# An antibody Fv against a Replication protein A OB domain-containing protein

A histidine, whose ring can both stack and hydrogen-bond, sits in a loop at the centre of this site. The target is a Replication protein A OB domain-containing protein from rosids, possibly a single domain of it. All structures and binding outcomes here are computed predictions, and none has been measured.

Target sequence: MDTSSPAVFVNAELLRMHVGRKVRAVVQVIQSDGEISTGKSTDEHQLSVRGLPHVSLMSYVEVIGIAESDQSIRAEIWTNFGNTFGMSY

Starting design: VH: QVQLVQSGAEVKKPGASVKLSCKASGFTFTDYDISWVRQAPGQGLEWMGEINPEYGVTNYAQKFQGRVTITADTSTSTAYMELSSLRSEDTAVYYCAREQDYIFDAPGYYSYVYFDSWGQGTLVTVSS VL: DIQMTQSPSSLSASVGDKVTITCHASQGISNYLAWYQQKPGKAPKPLIYAASILQSGVPSRFSGGGSGADYTLTISSLQPEDFATYYCQQSRSWPLTFGQGTKVEIK

Here is the predicted structure of the unmutated complex.
Amino acid sequence: MDTSSPAVFVNAELLRMHVGRKVRAVVQVIQSDGEISTGKSTDEHQLSVRGLPHVSLMSYVEVIGIAESDQSIRAEIWTNFGNTFGMSY
Amino acid sequence: QVQLVQSGAEVKKPGASVKLSCKASGFTFTDYDISWVRQAPGQGLEWMGEINPEYGVTNYAQKFQGRVTITADTSTSTAYMELSSLRSEDTAVYYCAREQDYIFDAPGYYSYVYFDSWGQGTLVTVSS
Amino acid sequence: DIQMTQSPSSLSASVGDKVTITCHASQGISNYLAWYQQKPGKAPKPLIYAASILQSGVPSRFSGGGSGADYTLTISSLQPEDFATYYCQQSRSWPLTFGQGTKVEIK
């Protein structure tokens, strides 16, 4: 793992400002092709996450990883909050 | 009692389509993804795709992309799978299954998707 | 796609024997593994998830182990009702994939 620089919280629009850096994002997973998952960011725009496991569709996943491009994150650590993260009981 | 009850056996000719149903009971239908998994005679299990019934969002295995359509009707708690352009190698038992997403209650909340309840299966035979 | 290869493809054993089935993934899957039992004419039944956690209602003679790319299902004392085909399944990556199955027969 890297030298433990703090991950910057980003949404899809902000990701381009942090390419090459460690970031933290919450995505709602809507699709995957195996290597790349497509997620809806907190700003409602899409971004790609490489390396996520199979999760239930529409799950909210917090991803910590390296911004590989203005639209993609290579996941190093993930936390699945299920589909209740953005909902009240 | 969690149940998934599937429609009856189908016999089809090559080139036709088939639409199978999977009626859920004993749980909140919109809380769980439903997968479709098939098994050709004497062979193993093959995942075809899944649906989130609440939002209608689907994800399909690449092999079936363009031929499979999975839908859900939340008013009847029923999932459907339609497979088009049938070939003889599509002869199989087709299962619907409820995805359980076990999430550890610990740091790193990992999820482990598996199928905790299965329908009884529907045989689809494709022959000339 | 992650390929799952089970070994052996079939085995014969006596009631009371210890049976071990292995499952090899084409890459590490970090315990994203489930095991299923399927009897002829029936749907698969979950046995184990997260590589080692027993599904509720499954007898304690079943256990799961392994890590990385290599996993095992063990039946500590085979019973007559354990005649079945066993499948592993990974959930590390889309698409979900299954091993080809291991048929367990009693001598």

The prefixes H: and L: mark the antibody's heavy and light chains, each numbered sequentially. Unprefixed residues belong to the target.

The histidine is His54, in the loop from Gly51 to Leu57. At the start it is surrounded by H:Trp47, H:Glu50, H:Val113, L:Ser91, L:Trp94 and L:Leu96. CDR-H2 covers Leu57 and Met58, while CDR-H3 reaches Ser56 and the strand around Asn80. Each mutant is built on the running best and compared with it.

## CDR-L3 at His54

L:p.Ser91Thr gives a predicted loss, so the starting design remains the running best. L:Ser91 makes a backbone-to-backbone hydrogen bond with His54, whereas the mutant has no reliable pose. Threonine keeps the hydroxyl but adds a methyl group close to the main chain, which may crowd this approach.

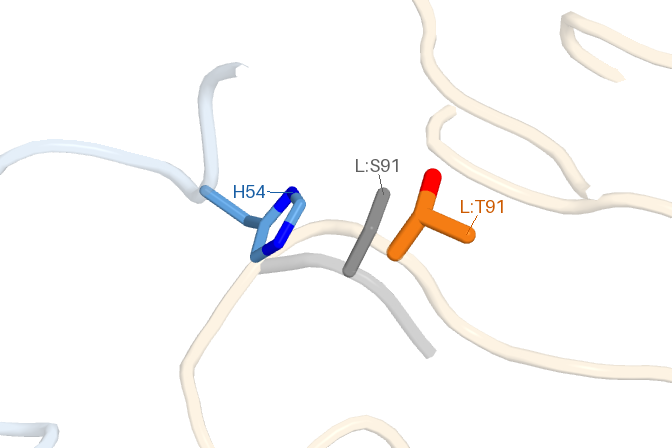
L:p.Ser91Thr beside His54, with the old side chain in gray, the new one in orange and the target in blue. These views use one predicted model apiece and draw its polar contacts as dashes; some don't hold up in repeat predictions, and the text doesn't count them.

With L:p.Trp94Phe, predicted affinity rises, and this mutant becomes the running best. Tryptophan lies against Ser32, His54 and Val55 and hydrogen-bonds to His54. Phenylalanine gives up that bond and Val55, keeps Ser32 and His54, and adds Asp33.

Nearby, L:Leu96 gains a backbone hydrogen bond to His54 and H:Val57 reaches Leu57, while H:Asp101 loses its bond to Asn80 and H:Val113 leaves His54. The smaller ring may fit better between the histidine and the neighbouring strand.

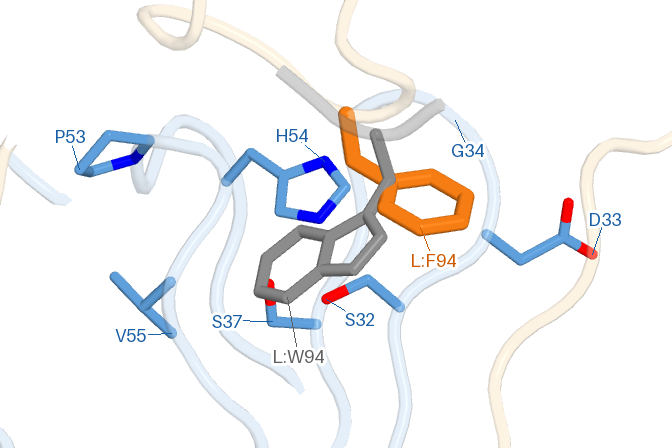
L:p.Trp94Phe among Ser32, Asp33, His54 and Val55.

## The heavy chain along Leu57 and Asn80

H:p.Asp33Glu + H:p.Val57Ile + H:p.Tyr102Val + H:p.Tyr109Asn comes out far behind in the prediction and is dropped. In the running best, H:Asp33 rests on Ser56 and bonds to the Leu57 backbone, and H:Val57 touches Ile30, Leu57 and Met58. H:Tyr109 lies on Thr79 and pairs backbones with Asn80, while H:Tyr102 has no stable contact.

The mutant cannot be placed with confidence. Lengthening the aspartate could misalign its bond, and removing the H:Tyr109 ring could weaken packing, but no single cause can be isolated.

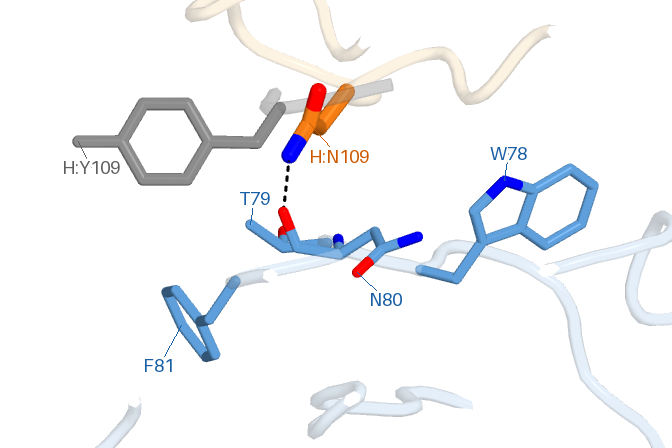
H:p.Tyr109Asn beside Trp78, Thr79, Asn80 and Phe81.

H:p.Tyr102Arg leaves predicted affinity about the same and is not kept. Neither side chain holds a steady contact with the target, which probably explains why trading an aromatic ring for a positive charge matters so little.

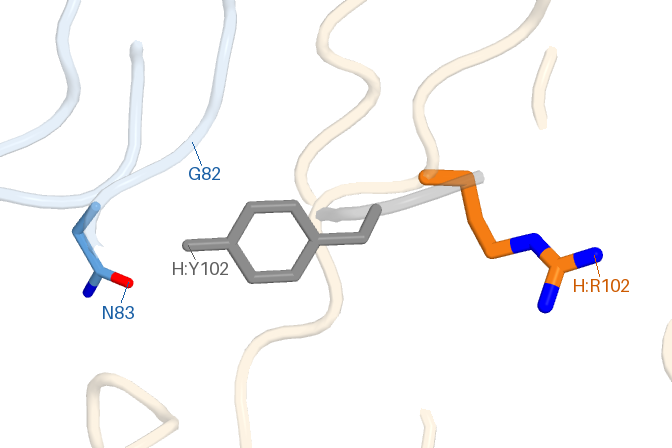
H:p.Tyr102Arg near Gly82 and Asn83.

## Where CDR-H3 meets CDR-L3

H:p.Tyr110Glu + L:p.Leu96Val brings a predicted gain, and both substitutions enter the running best. H:110, in CDR-H3, has no lasting target contact before or after. L:Val96 retains the leucine's packing and backbone hydrogen bond with His54, and H:Val113 regains its contact with that residue. A shorter side chain may let the pocket close more snugly, although the glutamate could also contribute indirectly.

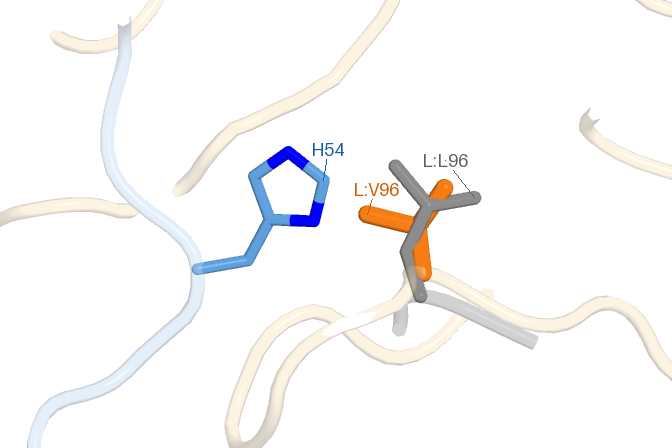
L:p.Leu96Val next to His54.

## CDR-H2 and the tip of CDR-H3

H:p.Val57Pro + H:p.Tyr102Pro + H:p.Ile103Pro + H:p.Phe104Ser comes out ahead in the prediction, and all four are carried forward. H:Pro57 covers Leu57 and Met58 as the valine does, and H:Asn59 gains packing against Ser32.

In the preceding model H:Tyr102 has come to touch Phe81 and Gly82 and bond to their backbones, and proline gives this up. In exchange, two previously unengaged positions join in: H:Pro103 rests on Phe81, and H:Ser104 forms a backbone-to-backbone hydrogen bond with Asn80. Prolines restrict the main chain and may shape the loop to suit this strand, but the credit belongs to the set.

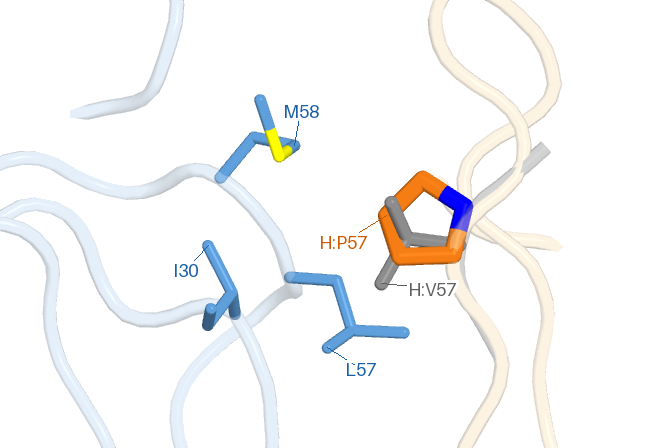
H:p.Val57Pro against Ile30, Leu57 and Met58.

## Around the His54 loop and the flanking strands

For H:p.Pro103Arg + L:p.Phe94Ala, predicted affinity falls sharply, and the running best stands. The arginine lies on Asn80 and Gly82 instead of Phe81. The alanine loses the ring's packing with Ser32, Asp33 and His54, making only a backbone bond with Gly34.

L:Arg92 gains bonds to Leu52 and His54, and L:Ser93 meets Gly34. However, H:Trp47 leaves His54, H:Pro57 leaves Leu57, and H:Glu99 loses its bond to Ser56. The new contacts seem a poor replacement for nonpolar packing, though either substitution could drive the loss.

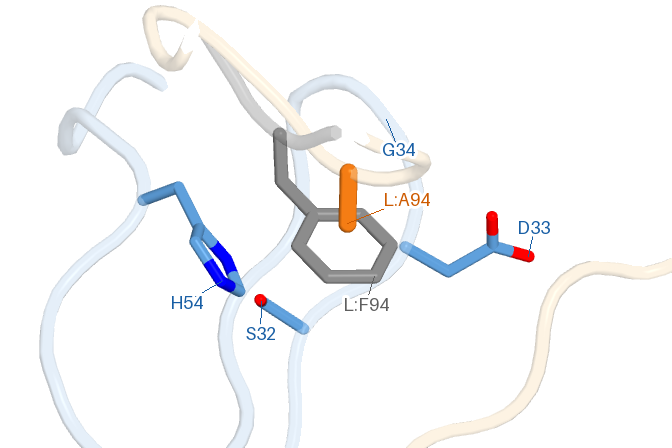
L:p.Phe94Ala near Ser32, Asp33, Gly34 and His54.

H:p.Glu50Asn + H:p.Pro57Ile + H:p.Asp101Trp + L:p.Ser91Thr produces a large predicted loss and is discarded. H:Glu50, in CDR-H2, hydrogen-bonds to His54 and touches both it and Leu57. H:Asp101, in CDR-H3, bridges the Ser56 backbone and Asn80. H:Pro57 supplies packing on Leu57 and Met58, and L:Ser91 its backbone bond to His54.

No dependable pose emerges. Asparagine may be too short to replace the glutamate, and tryptophan cannot accept hydrogen bonds as a carboxylate does. Only the threonine has been tested alone, where it is already unfavorable.

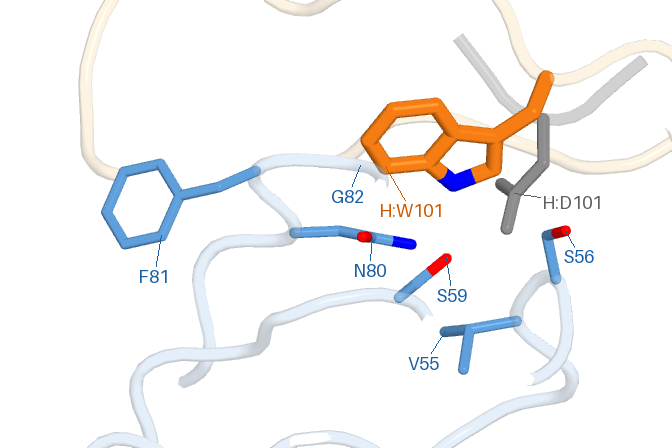
H:p.Asp101Trp near Val55, Ser56, Asn80 and Phe81.

H:p.Asn59Met + H:p.Asp101Thr + H:p.Gly108Trp + L:p.Pro95Glu comes out behind in the prediction and is not adopted. H:Asn59 lies against Gln31, Ser32 and Leu57 and bonds to the Ser32 backbone; methionine loses that bond and touches His54 and Leu57. H:Thr101 only grazes Ser56 and Asn80, the aspartate's bonding partners. H:Trp108 packs against Thr79, which glycine merely brushes, and L:Glu95 loses proline's faint contact with His54.

Elsewhere, H:Glu99 and L:Phe94 gain bonds to His54 as L:Val96 loses one, while H:Glu50 leaves Leu57 and H:Val113 leaves Val55. Plausibly, the added bulk does not repay the lost polar links to the two strands.

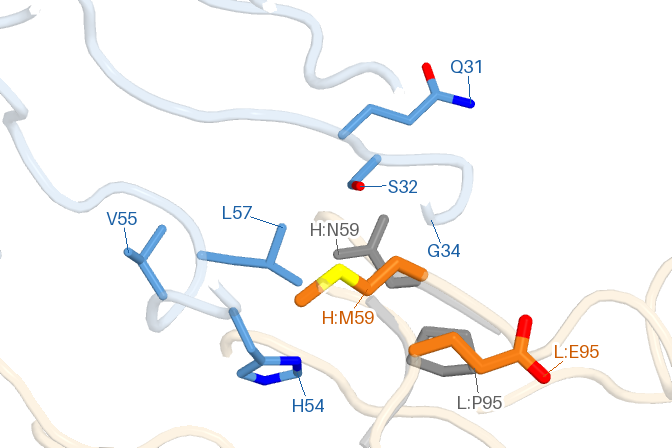
H:p.Asn59Met and L:p.Pro95Glu near Gln31, Ser32, His54 and Leu57.

A large predicted loss follows H:p.Pro103Tyr + L:p.Arg92Tyr, so neither is retained. H:Tyr103 does not maintain proline's contact with Phe81. L:Tyr92 still lies on Trp78 but lacks arginine's hydrogen bond to the Gly51 backbone. Arginine may suit this CDR-L3 position because its long stem can pack while its tip donates a bond. Losing the proline may matter as much or more.

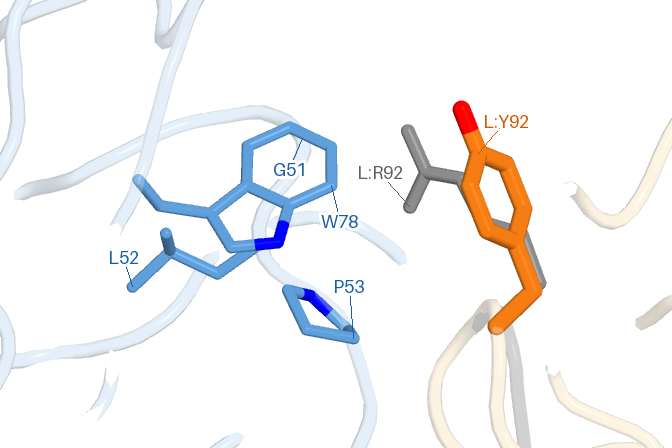
L:p.Arg92Tyr near Gly51, Leu52, Pro53 and Trp78.

Predicted affinity falls steeply with H:p.Glu50Asn + H:p.Asn59His, leaving the running best unchanged. The original pair hydrogen-bonds to His54 and the Ser32 backbone, and both residues touch Leu57. The mutant has no trustworthy pose. Shortening one side chain and enlarging the other could disrupt both bonds, but their effects cannot be separated.

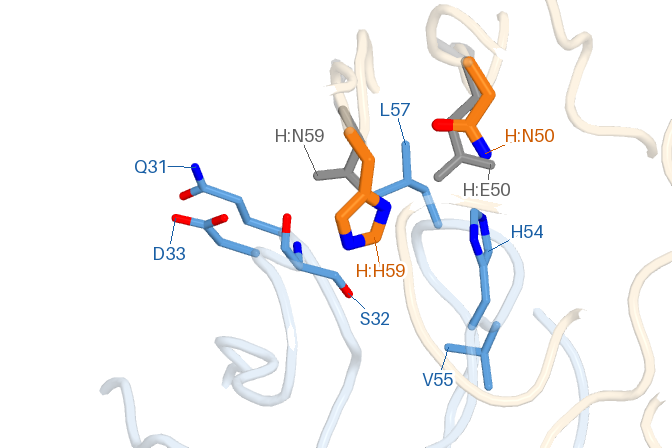
H:p.Asn59His and H:p.Glu50Asn near Ser32, His54 and Leu57, with the mutant laid onto the earlier design's pose.

L:p.Arg92Ser + L:p.Phe94Tyr ends far behind in the prediction and is set aside. The contacts at stake are arginine's with Gly51 and Trp78 and phenylalanine's with Ser32, Asp33 and His54. The modelled placement is too uncertain to show new ones. Serine probably lacks the necessary reach, and tyrosine's hydroxyl may be hard to accommodate; either or both could be responsible.

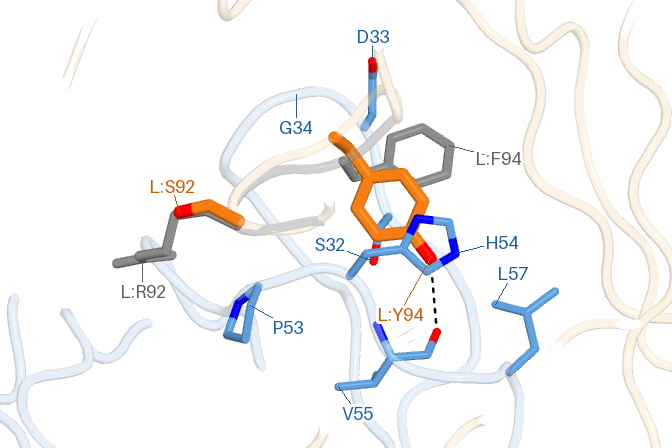
L:p.Phe94Tyr and L:p.Arg92Ser near Ser32, Asp33, Pro53 and His54.

## The rim at Asn80, Trp78 and Met58

H:p.Ala106Gln + H:p.Ser111Thr makes little predicted difference and is not carried forward. H:Ala106 only skims Thr79, and glutamine finds no steady partner. H:Thr111 packs against Asn80 and hydrogen-bonds to it just as serine does. Unlike L:91, this position appears to have room for the extra methyl group.

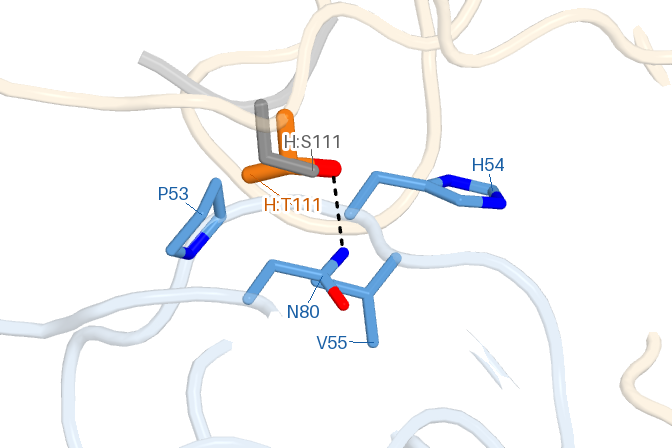
H:p.Ser111Thr near Pro53, His54, Val55 and Asn80.

With L:p.Tyr32Thr, predicted affinity falls, so the tyrosine stays. This CDR-L1 residue lays its ring against Pro53 and hydrogen-bonds to Trp78. Threonine sustains neither contact, and H:Ser111 shifts its packing from Asn80 to Pro53. A hydroxyl alone seems insufficient without the ring's reach and flat surface.

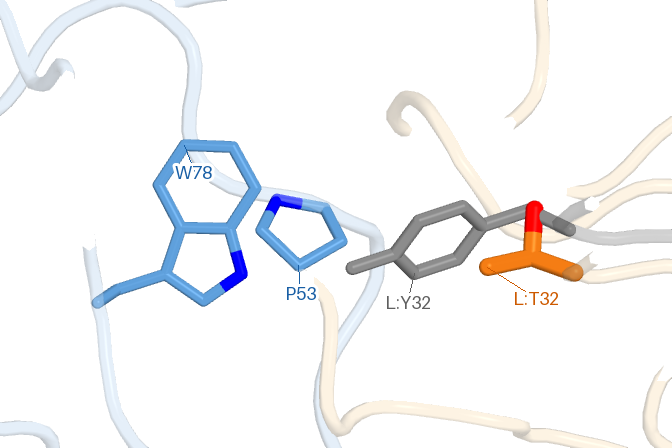
L:p.Tyr32Thr beside Pro53 and Trp78.

H:p.Tyr55His comes out about level in the prediction, and the running best keeps its tyrosine. Both rings rest on Met58, suggesting that this CDR-H2 position offers a surface for the methionine without needing tyrosine's hydroxyl.

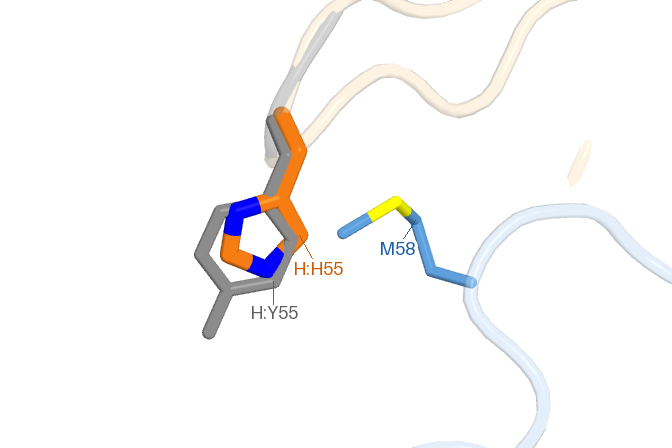
H:p.Tyr55His against Met58.

## Heavy-chain polar contacts

H:p.Asp31Lys + H:p.Glu50Phe + H:p.Glu99Thr + H:p.Ser104Tyr gives a large predicted loss and is not taken up. H:Asp31, in CDR-H1, hardly reaches Asn83, but H:Glu50 bonds to His54, H:Glu99 to Ser56, and H:Ser104 through its backbone to Asn80. No confident placement is found for the mutant. Removing three acidic side chains and adding two rings may upset both hydrogen bonding and fit, with individual shares unknown.

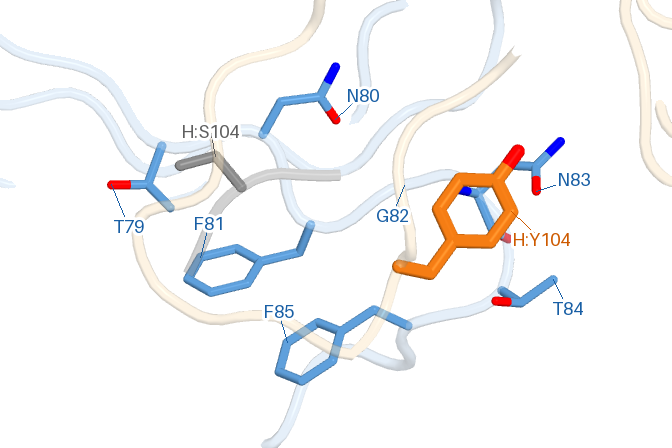
H:p.Ser104Tyr near Thr79, Asn80, Phe81 and Gly82, with the mutant laid onto the earlier design's pose.

## What the target wants from a binder

The best design overall carries H:p.Val57Pro + H:p.Tyr102Pro + H:p.Ile103Pro + H:p.Phe104Ser + H:p.Tyr110Glu + L:p.Trp94Phe + L:p.Leu96Val. It comes out far ahead of the start in the prediction, and its modelled interface is moderately confident.

Final design: VH: QVQLVQSGAEVKKPGASVKLSCKASGFTFTDYDISWVRQAPGQGLEWMGEINPEYGPTNYAQKFQGRVTITADTSTSTAYMELSSLRSEDTAVYYCAREQDPPSDAPGYESYVYFDSWGQGTLVTVSS VL: DIQMTQSPSSLSASVGDKVTITCHASQGISNYLAWYQQKPGKAPKPLIYAASILQSGVPSRFSGGGSGADYTLTISSLQPEDFATYYCQQSRSFPVTFGQGTKVEIK

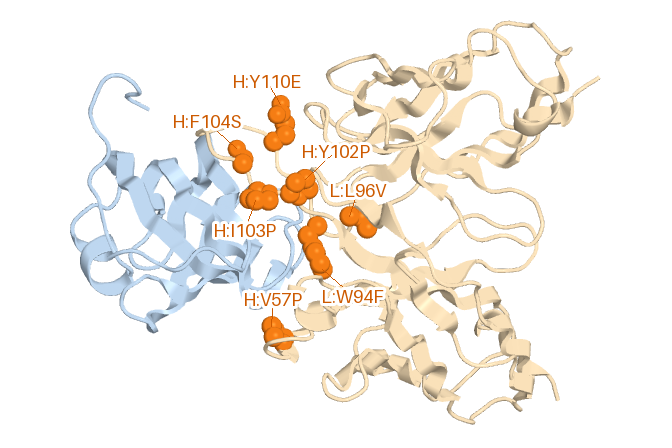
The final complex, with the target in pale blue, the binder in pale orange and side chains that differ from the start as orange spheres.

The predictions favor a close-fitting pocket around His54: phenylalanine at L:94, serine at L:91, and nonpolar walls from H:Trp47, H:Val113 and L:Val96, with H:Glu50 as a hydrogen-bond partner. Beside it, they favor tyrosine at L:32 for Pro53 and Trp78, and arginine at L:92 for Gly51 and Trp78.

On the heavy-chain side, the favored design offers polar partners to Ser32, Ser56, Leu57 and Asn80 through H:Asp33, H:Asn52, H:Asn59, H:Glu99, H:Asp101 and H:Ser104. Compact prolines at H:57 and H:103 meet Leu57, Met58 and Phe81. Tyrosine or histidine serves at H:55, and serine or threonine at H:111.

The predictions disfavor threonine at L:91 or L:32, each tested alone. They also disfavor every combination that replaces H:Glu50, H:Asn59, H:Asp101, H:Pro103, L:Arg92 or L:Phe94, although that evidence does not establish the cost of any one replacement.